# Fitting a minibinder to a Weissella ArpU family regulator

How do you hold on to a surface that mixes exposed rings with charged side chains and open loop backbone? That is the problem at this site on an ArpU family transcriptional regulator from Weissella. Rings offer nonpolar packing, but any polar group covered along the way gives up water and needs a replacement partner.

Target sequence: MRLQGGDAVGFLYTKELDEVATRAKVREFFEDDFPRLQQQAHIDYVSIKSPVISGMPGGGHYGNATDDKYSMHTQAKMYLAAINEAFEGLRQPYRHFMELRYYKQLTWEQISDRTPYSERQGQNIINEAFIMFAFAFADTLELRVFK

Starting minibinder, 77 residues: MDEDAVLTDEQLDKFFAFFARNIDTPGDPEEIQEKLRRKFRGGRQPPTPASLLEQAREFADDDLVDELEEFLEELLA

Predicted structure:
């Protein structure tokens, strides 16, 4: 009953996407959260695998700090895997441009130099890719903003 | 088709024109075509069907890549 009421209203008046706000939210995710996820997944692996680092305990964490670090590492890997899966759902050239911008961390000039597109065209491609990503990633994290 | 046959400049330009007009992006196809010419004009790798299709996969899904391969077959026929 409650789910039907809320779903029925949304179904009857399909919410219009706020594209400007959605792009902003996706951009913020890739500029702020994505690098943090990569760091959490990478640093924990390096610490676990390096014999030099493995000899340094977590500074006497006799509480839950070690469990929290391991849980954050696992959560970061889950999110990164979901991000990769969402990228695989993007059609070309949108997937390639997002990879160049956020995995390879190229500047707009570098992207233009490596592609048949101007800097402006590349920016437009990525702006459209943000919308596509928001829909492909929605089962993991809601980045879509509706009016 | 000979995957290692080197395209002539005329054949290569026709391929770039076809590519630029069929990719799924906004943009002036003539600007895209011209940039492709510049990118390949001092290239280290000869423009063969194998090399062109390999690079095209970065910008095109399988359906377009299949169309590009068919176009190359006709160009080289």
């Amino acid at each position: 009953m409650r789910l039907q009421g809320g779903d029925a209203v949304g179904f009857l008046y399909t919410k219009e996407l706020d594209e400007v706000a959605t792009r902003a939210k996706v951009r913020e995710f890739f500029e702020d959260d994505f690098p943090r996820l990569q760091q959490q997944a990478h640093i924990d692996y390096v610490s676990i695998k390096s014999p030099v680092i493995s000899g340094m305990p977590g500074g006497g964490h006799y509480g839950n700090a070690t469990d929290d670090k391991y849980s954050m590492h696992t959560q970061a890997k889950m999110y990164l895997a979901a991000i990769n899966e969402a990228f695989e759902g993007l059609r070309q050239p949108y997937r390639h441009f997002m990879e160049l911008r956020y995995y390879k961390q190229l500047t707009w000039e570098q992207i233009s130099d490596r592609t048949p597109y101007s800097e402006r065209q590349g920016q437009n491609i990525i702006n459209e890719a943000f919308i596509m990503f928001a829909f492909a990633f929605a089962d993991t994290l809601e980045l879509r903003v509706f009016k | 088709m000979d995957e290692d046959a080197v395209l002539t400049d005329e054949q290569l330009d026709k391929f770039f024109a076809f590519f630029a007009r069929n990719i799924d992006t906004p943009g002036d196809p003539e600007e895209i075509q011209e940039k492709l010419r510049r990118k390949f004009r001092g290239g280290r790798q000869p423009p063969t069907p194998a090399s062109l299709l390999e690079q095209a996969r970065e910008f095109a899904d399988d359906d377009l890549v299949d169309e590009l391969e068919e176009f190359l077959e006709e160009l080289l026929a």

The binder begins with its loop residues 23–25 near target Arg91, Pro93 and Tyr117. Its second helix runs along the target's 112–117 stretch, and its third meets target His96. Each round makes one edit to the parent, meaning the best design so far. Every structure and outcome here is a computed prediction, with no experimental check.

## Round 1: p.Asp61Glu

With p.Asp61Glu, the modelled interface holds about level, and the parent stays. Asp61, in a binder loop, rests against target Arg91 and Gln92 and hydrogen-bonds to the latter's backbone. Glutamate keeps the charge on a longer arm, but the variant's placement is uncertain, so those contacts may or may not survive.

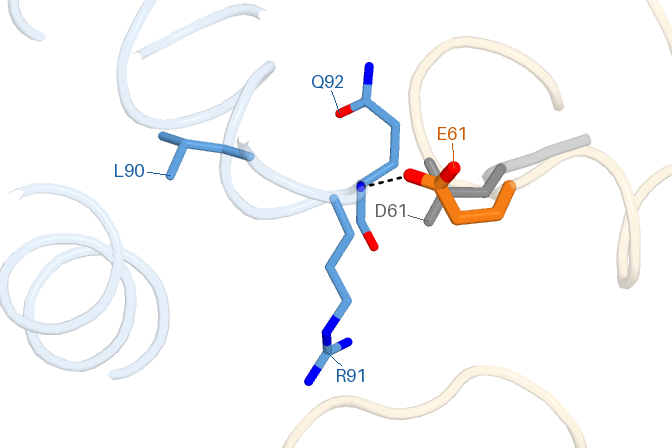
The p.Asp61Glu edit beside target Leu90, Arg91 and Gln92, with the old side chain gray, the new one orange and target residues blue. The close-ups each come from a single predicted structure, whose polar contacts are dashed; the text goes by what most predictions agree on, which may be fewer bonds.

## Round 2: p.Ala60Gln

The p.Ala60Gln variant is less likely to bind, by the model, and is dropped. Ala60 sits in the same loop and only grazes target Gln92. No reliable arrangement emerges with glutamine; perhaps this corner has little room for a longer side chain.

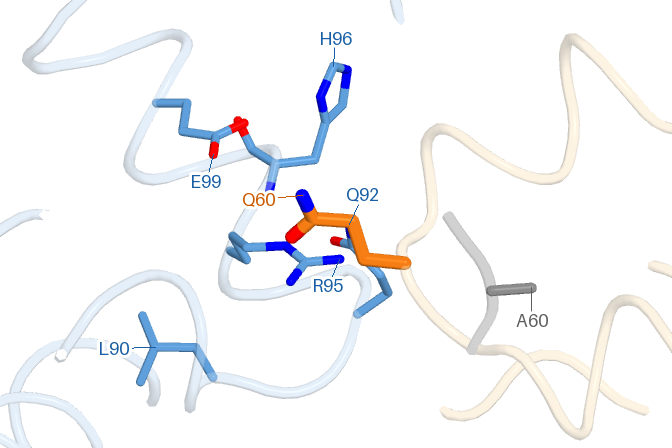
The p.Ala60Gln variant overlaid on the parent's pose, near target Gln92, Arg95 and His96.

## Round 3: p.Lys35Arg

Under p.Lys35Arg, the modelled interface deteriorates. From the second helix, Lys35 hydrogen-bonds to the backbone of target Ser112, Thr115 and Tyr117 and to the Ser112 side chain, while lying against Pro116 and Tyr117. The arginine variant cannot be placed with confidence. Its broad, flat tip may fit poorly where a compact ammonium group sits among carbonyls.

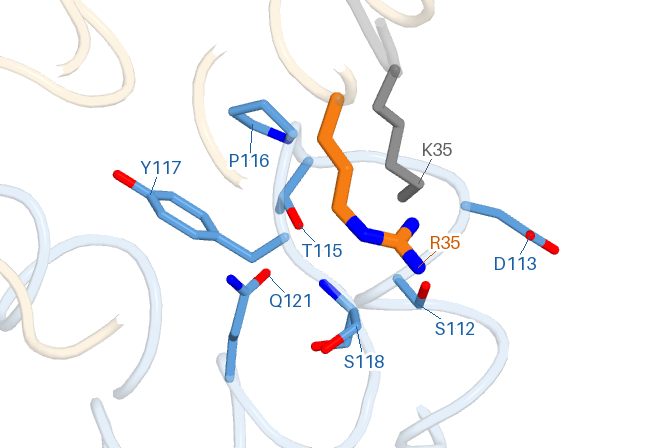
The p.Lys35Arg edit with target Ser112, Thr115, Pro116 and Tyr117.

## Round 4: p.Lys39Gln

The modelled interface improves with p.Lys39Gln, which becomes the parent. One turn further along the helix, the hydrogen bond from position 39 shifts from the backbone of target Arg114 to that of Thr115. Binder Glu31 also gains a salt bridge to target Arg120, while Lys35 loses its bond to the Ser112 side chain. A neutral amide plausibly serves the backbone without bringing positive charge near Arg114.

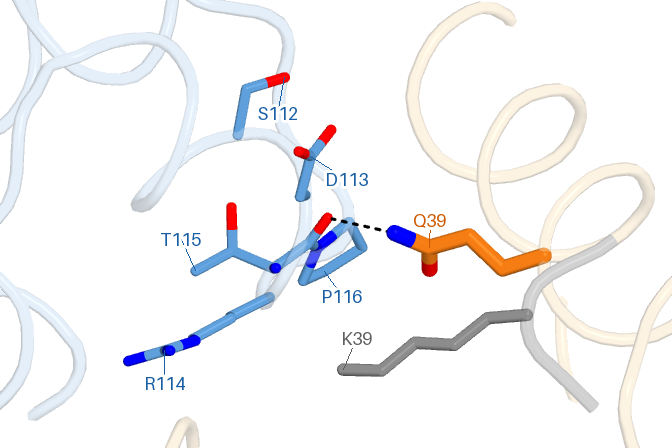
The p.Lys39Gln edit beside target Arg114, Thr115 and Pro116.

## Round 5: p.Glu58Asp

By the model, p.Glu58Asp makes the binder more likely to bind, so it is carried forward with Gln39. Both acids pack against target His96 from the third helix. Elsewhere, binder Thr25 picks up target Tyr94, and the Glu31 salt bridge disappears. The shorter side chain may seat more easily, though the contacts give no clear reason.

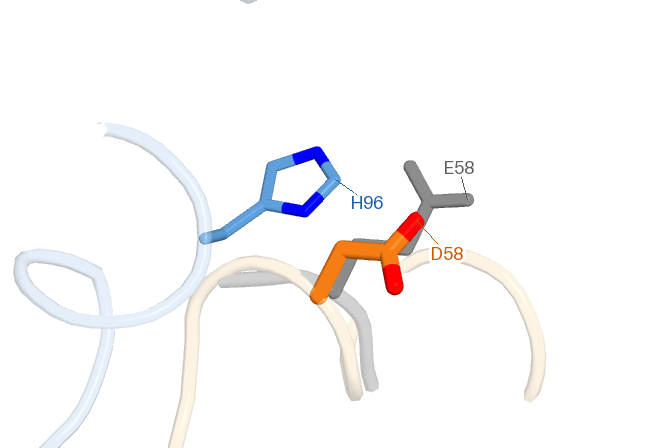
The p.Glu58Asp edit next to target His96.

## Round 6: p.Asp58Pro

With p.Asp58Pro, the modelled interface is essentially unchanged, and Asp58 stays. Proline still leans on target His96, which suggests that this contact does not require a negative charge.

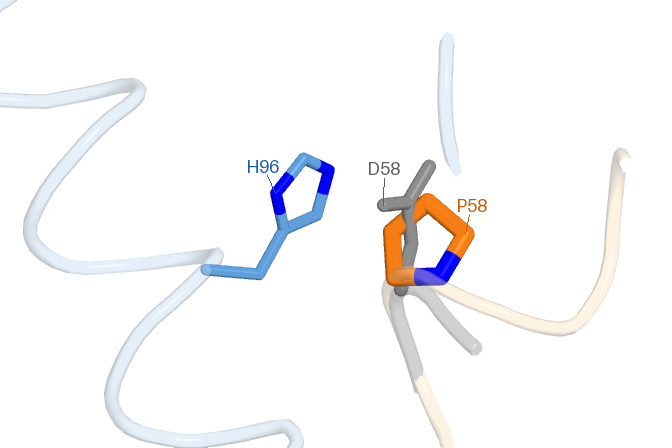
The p.Asp58Pro edit next to target His96.

## Round 7: p.Ile32Thr

The modelled interface deteriorates sharply with p.Ile32Thr. Ile32, on the second helix, packs against target Tyr117, whereas the threonine variant finds no dependable pose. Threonine keeps the branching but is smaller and more polar, so the likely cost is lost hydrophobic cover for the ring.

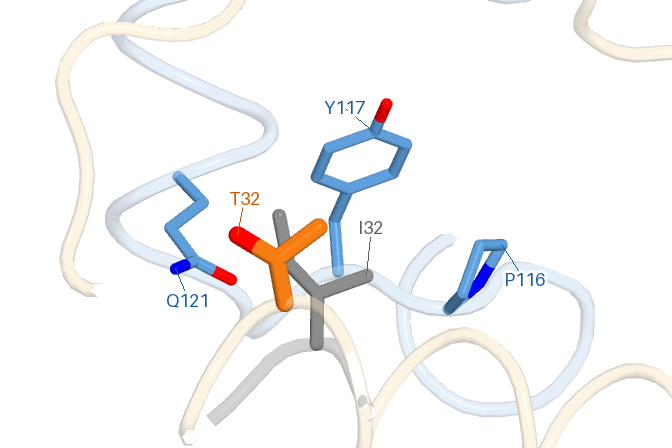
The p.Ile32Thr variant overlaid on the parent's pose, with target Pro116, Tyr117 and Gln121.

## Round 8: p.Asp58Thr

The p.Asp58Thr edit leaves the binder much less likely to bind, by the model. Threonine still touches target His96, and binder Gln39 even adds a hydrogen bond to the backbone of target Ser112. These contacts do not explain the drop, and with proline tolerated here, neither does the loss of charge alone.

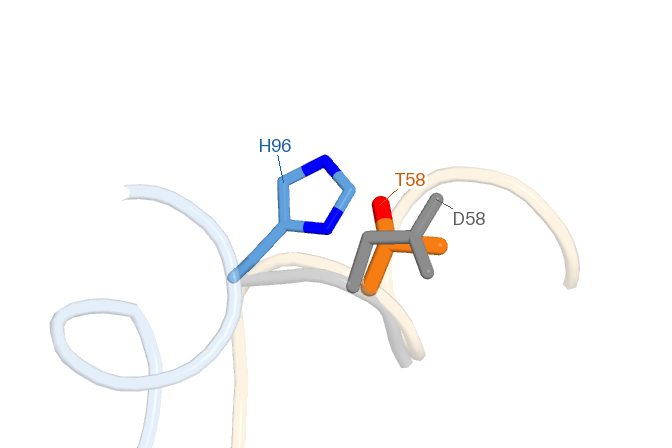
The p.Asp58Thr edit next to target His96.

## Round 9: p.Leu36Val

After p.Leu36Val, the modelled interface deteriorates badly. Leu36 reaches from the second helix to target Pro116; with valine, the binder's position becomes uncertain. Valine is shorter and less comfortable in a helix, so it may miss the proline, unsettle the helix, or both.

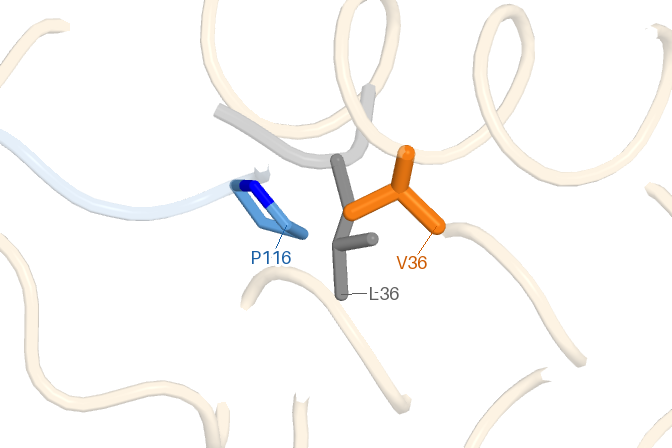
The p.Leu36Val edit facing target Pro116.

## Round 10: p.Asp24Val

By the model, p.Asp24Val is far less likely to bind. Loop residue Asp24 forms a salt bridge with target Arg91 and uses its backbone to hydrogen-bond to target Tyr94. The variant has no trustworthy docking. Valine cannot pair with arginine, which probably matters, and its branching could also reshape the loop.

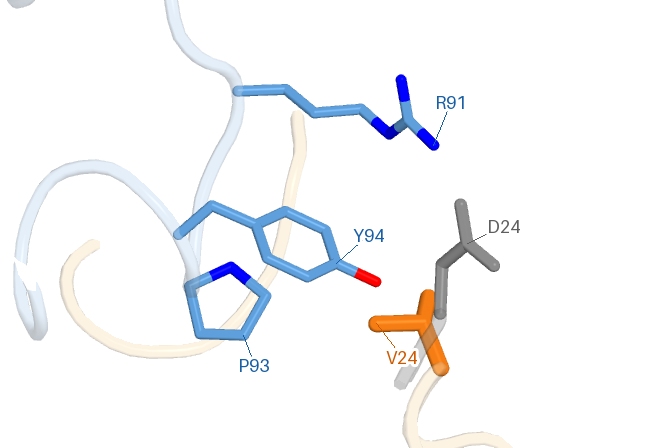
The p.Asp24Val edit with target Arg91, Pro93 and Tyr94.

## Round 11: p.Ile32Asn

With p.Ile32Asn, the modelled interface deteriorates steeply. Isoleucine's packing on target Tyr117 again gives way to an unresolved pose. As with threonine, a small polar group seems a poor substitute for hydrocarbon beside this ring.

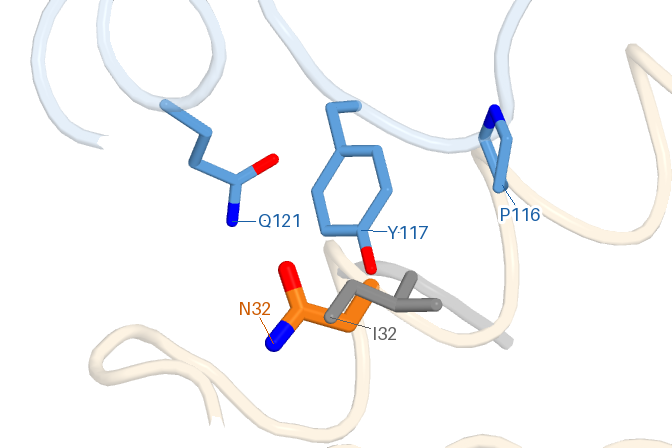
The p.Ile32Asn variant overlaid on the parent's pose, with target Pro116, Tyr117 and Gln121.

## Round 12: p.Phe59Met

The p.Phe59Met variant is about as likely to bind as the parent, by the model, and is not kept. From the third helix, Phe59 packs among target Pro93, His96, Phe97, Thr115 and Pro116. Methionine keeps the prolines and trades the rest for Tyr117. Binder Ile23 moves from target Tyr117 to Pro93, Ile32 gains target Pro116, and Asp24 loses its bond to target Tyr94. Flexible nonpolar packing can apparently stand in for the ring.

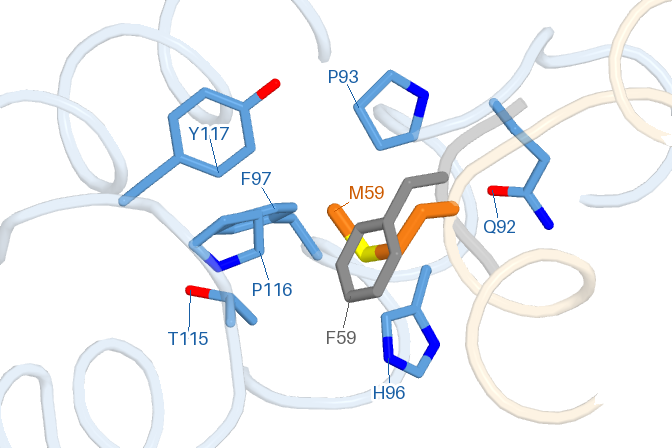
The p.Phe59Met edit among target Pro93, His96, Phe97, Pro116 and Tyr117.

## Round 13: p.Lys35Gln

The modelled interface deteriorates with p.Lys35Gln. In this parent, Lys35 bonds to the backbone of target Ser112 and Thr115. Glutamine bonds to that of Ser112 and Tyr117 instead, and still packs on Pro116 and Tyr117. Since arginine also falls short, the site seems to favor lysine's combination of charge and compact tip.

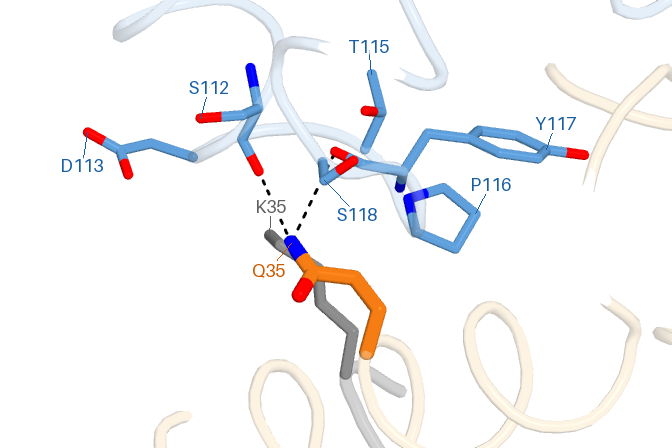
The p.Lys35Gln edit with target Ser112, Thr115, Pro116 and Tyr117.

## Round 14: p.Ala60Lys

Introducing p.Ala60Lys makes the design much less likely to bind, by the model. Alanine's light touch on target Gln92 is replaced by no well-defined complex. Bulk may be the trouble, as with glutamine, and positive charge near target Arg95 could add to it.

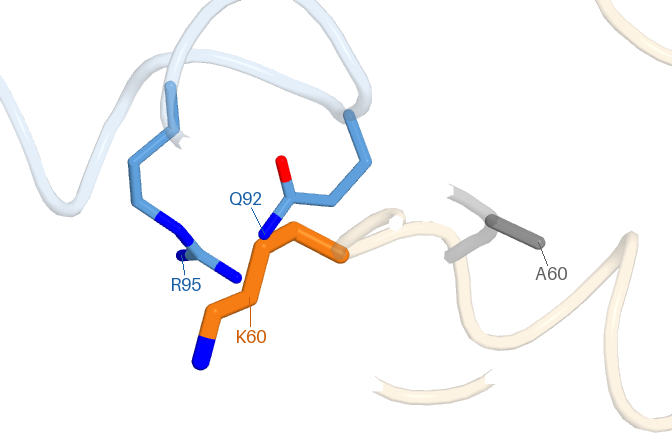
The p.Ala60Lys variant overlaid on the parent's pose, near target Gln92 and Arg95.

## Round 15: p.Phe59Leu

A large deterioration in the modelled interface follows p.Phe59Leu. Phenylalanine spans the patch from target His96 to Pro116, but the leucine variant has no settled placement. Being hydrophobic appears insufficient: leucine's short, forked shape may lack the reach of phenylalanine or methionine.

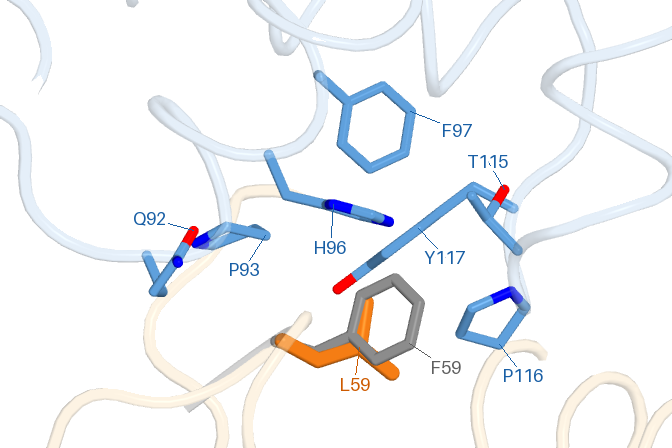
The p.Phe59Leu edit among target Pro93, His96, Phe97 and Pro116.

## Round 16: p.Phe59Tyr

For p.Phe59Tyr, the model says far less likely to bind. The ring that packs between target Pro93 and Pro116 is retained, yet the pose becomes unreliable. The added hydroxyl may crowd the patch or be buried without a partner.

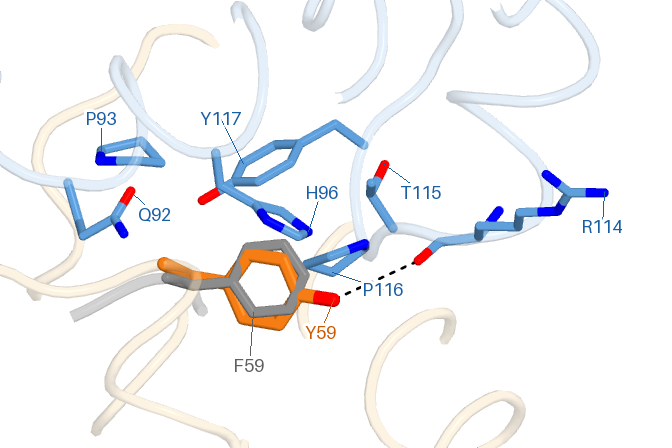
The p.Phe59Tyr edit among target Pro93, His96, Thr115 and Pro116.

## Round 17: p.Arg57Ala

With p.Arg57Ala, the modelled interface deteriorates heavily. Arg57, on the third helix, only brushes target Gln92, and the alanine variant cannot be positioned reliably. So slight a contact does not account for the loss; arginine may instead support the binder's own structure.

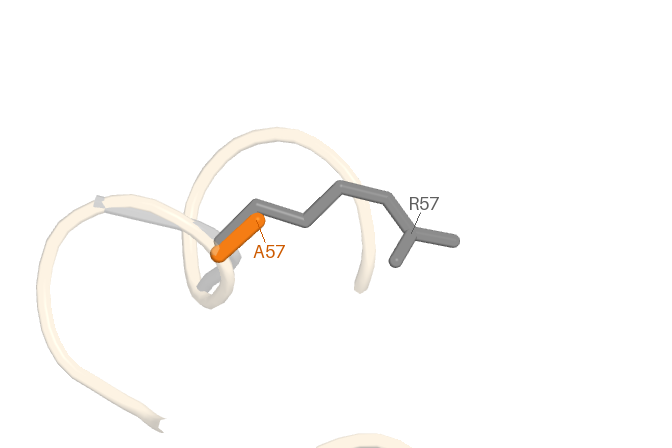
The p.Arg57Ala edit, with no target residue close enough to be drawn.

## Round 18: p.Thr25Pro

The modelled interface improves greatly with p.Thr25Pro, making it the new parent. Thr25 packs on target Pro93, Tyr94 and Ile125 and hydrogen-bonds to Tyr117. Proline packs on Pro93, Tyr117 and Ile125, and bonds to Tyr117 through its backbone. Its ring probably stiffens the binder loop while suiting these nonpolar neighbors. The gain comes despite lost contacts: binder Asp24 lets go of target Tyr94, Glu31 of target Gln121, and Ile32 of target Tyr117.

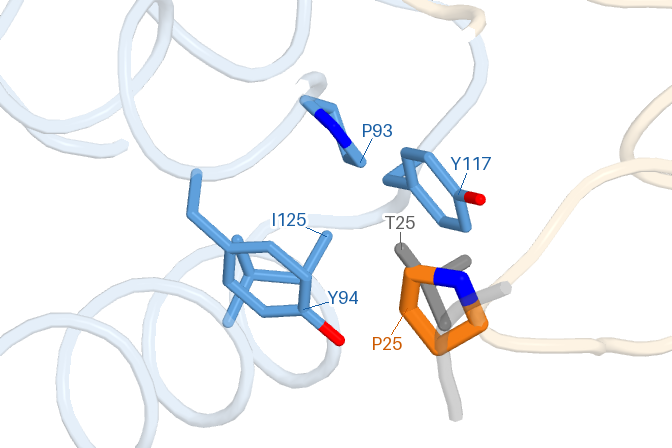
The p.Thr25Pro edit with target Pro93, Tyr94, Tyr117 and Ile125.

## Round 19: p.Ile32Lys

By the model, p.Ile32Lys is much less likely to bind, and the parent stands. Ile32 now packs on target Pro116. Lysine touches both Pro116 and Tyr117, and binder Arg57 gains a backbone hydrogen bond to target Gln92. The extra contacts do not rescue it; together with threonine and asparagine, this suggests that polarity is costly here.

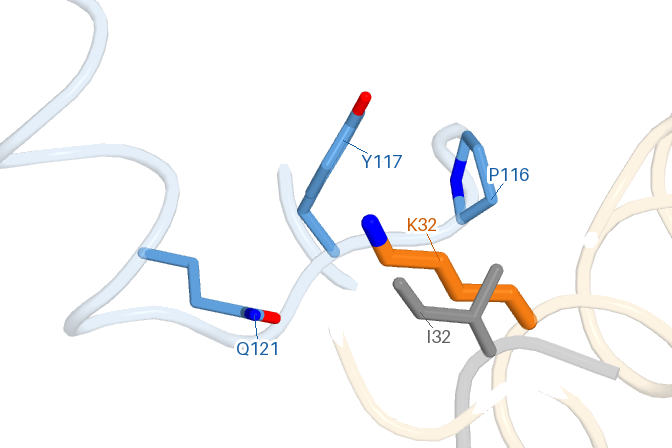
The p.Ile32Lys edit with target Pro116, Tyr117 and Gln121.

## What this target wants

The best design carries p.Thr25Pro + p.Lys39Gln + p.Glu58Asp. It has a confidently modelled interface and is far more likely to bind than the start, by the model.

Final sequence: MDEDAVLTDEQLDKFFAFFARNIDPPGDPEEIQEKLRRQFRGGRQPPTPASLLEQARDFADDDLVDELEEFLEELLA

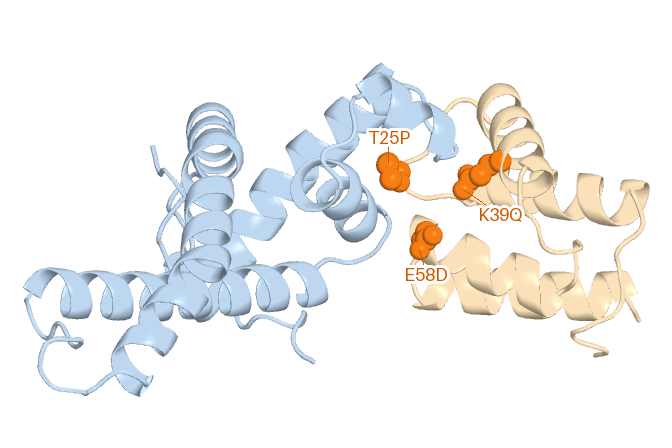
The final complex, with the target pale blue, the binder pale orange and the changed side chains as orange spheres.

The predictions favor nonpolar cover for target Pro93, Pro116 and Tyr117, supplied by binder Pro25, Ile32, Leu36 and Phe59, alongside the untested Ile23. Shape counts: position 59 accepts methionine but not leucine or tyrosine, and position 36 prefers leucine to valine.

Around that patch, they favor Asp24 against target Arg91, with Lys35 and neutral Gln39 bonding to the backbone of the target's 112–117 stretch. Opposite target His96, aspartate or proline at binder position 58 fares best.

The models argue against polar residues at binder position 32, threonine at 58, long side chains at 60, and trimming Arg57 to alanine, even though it hardly meets the target.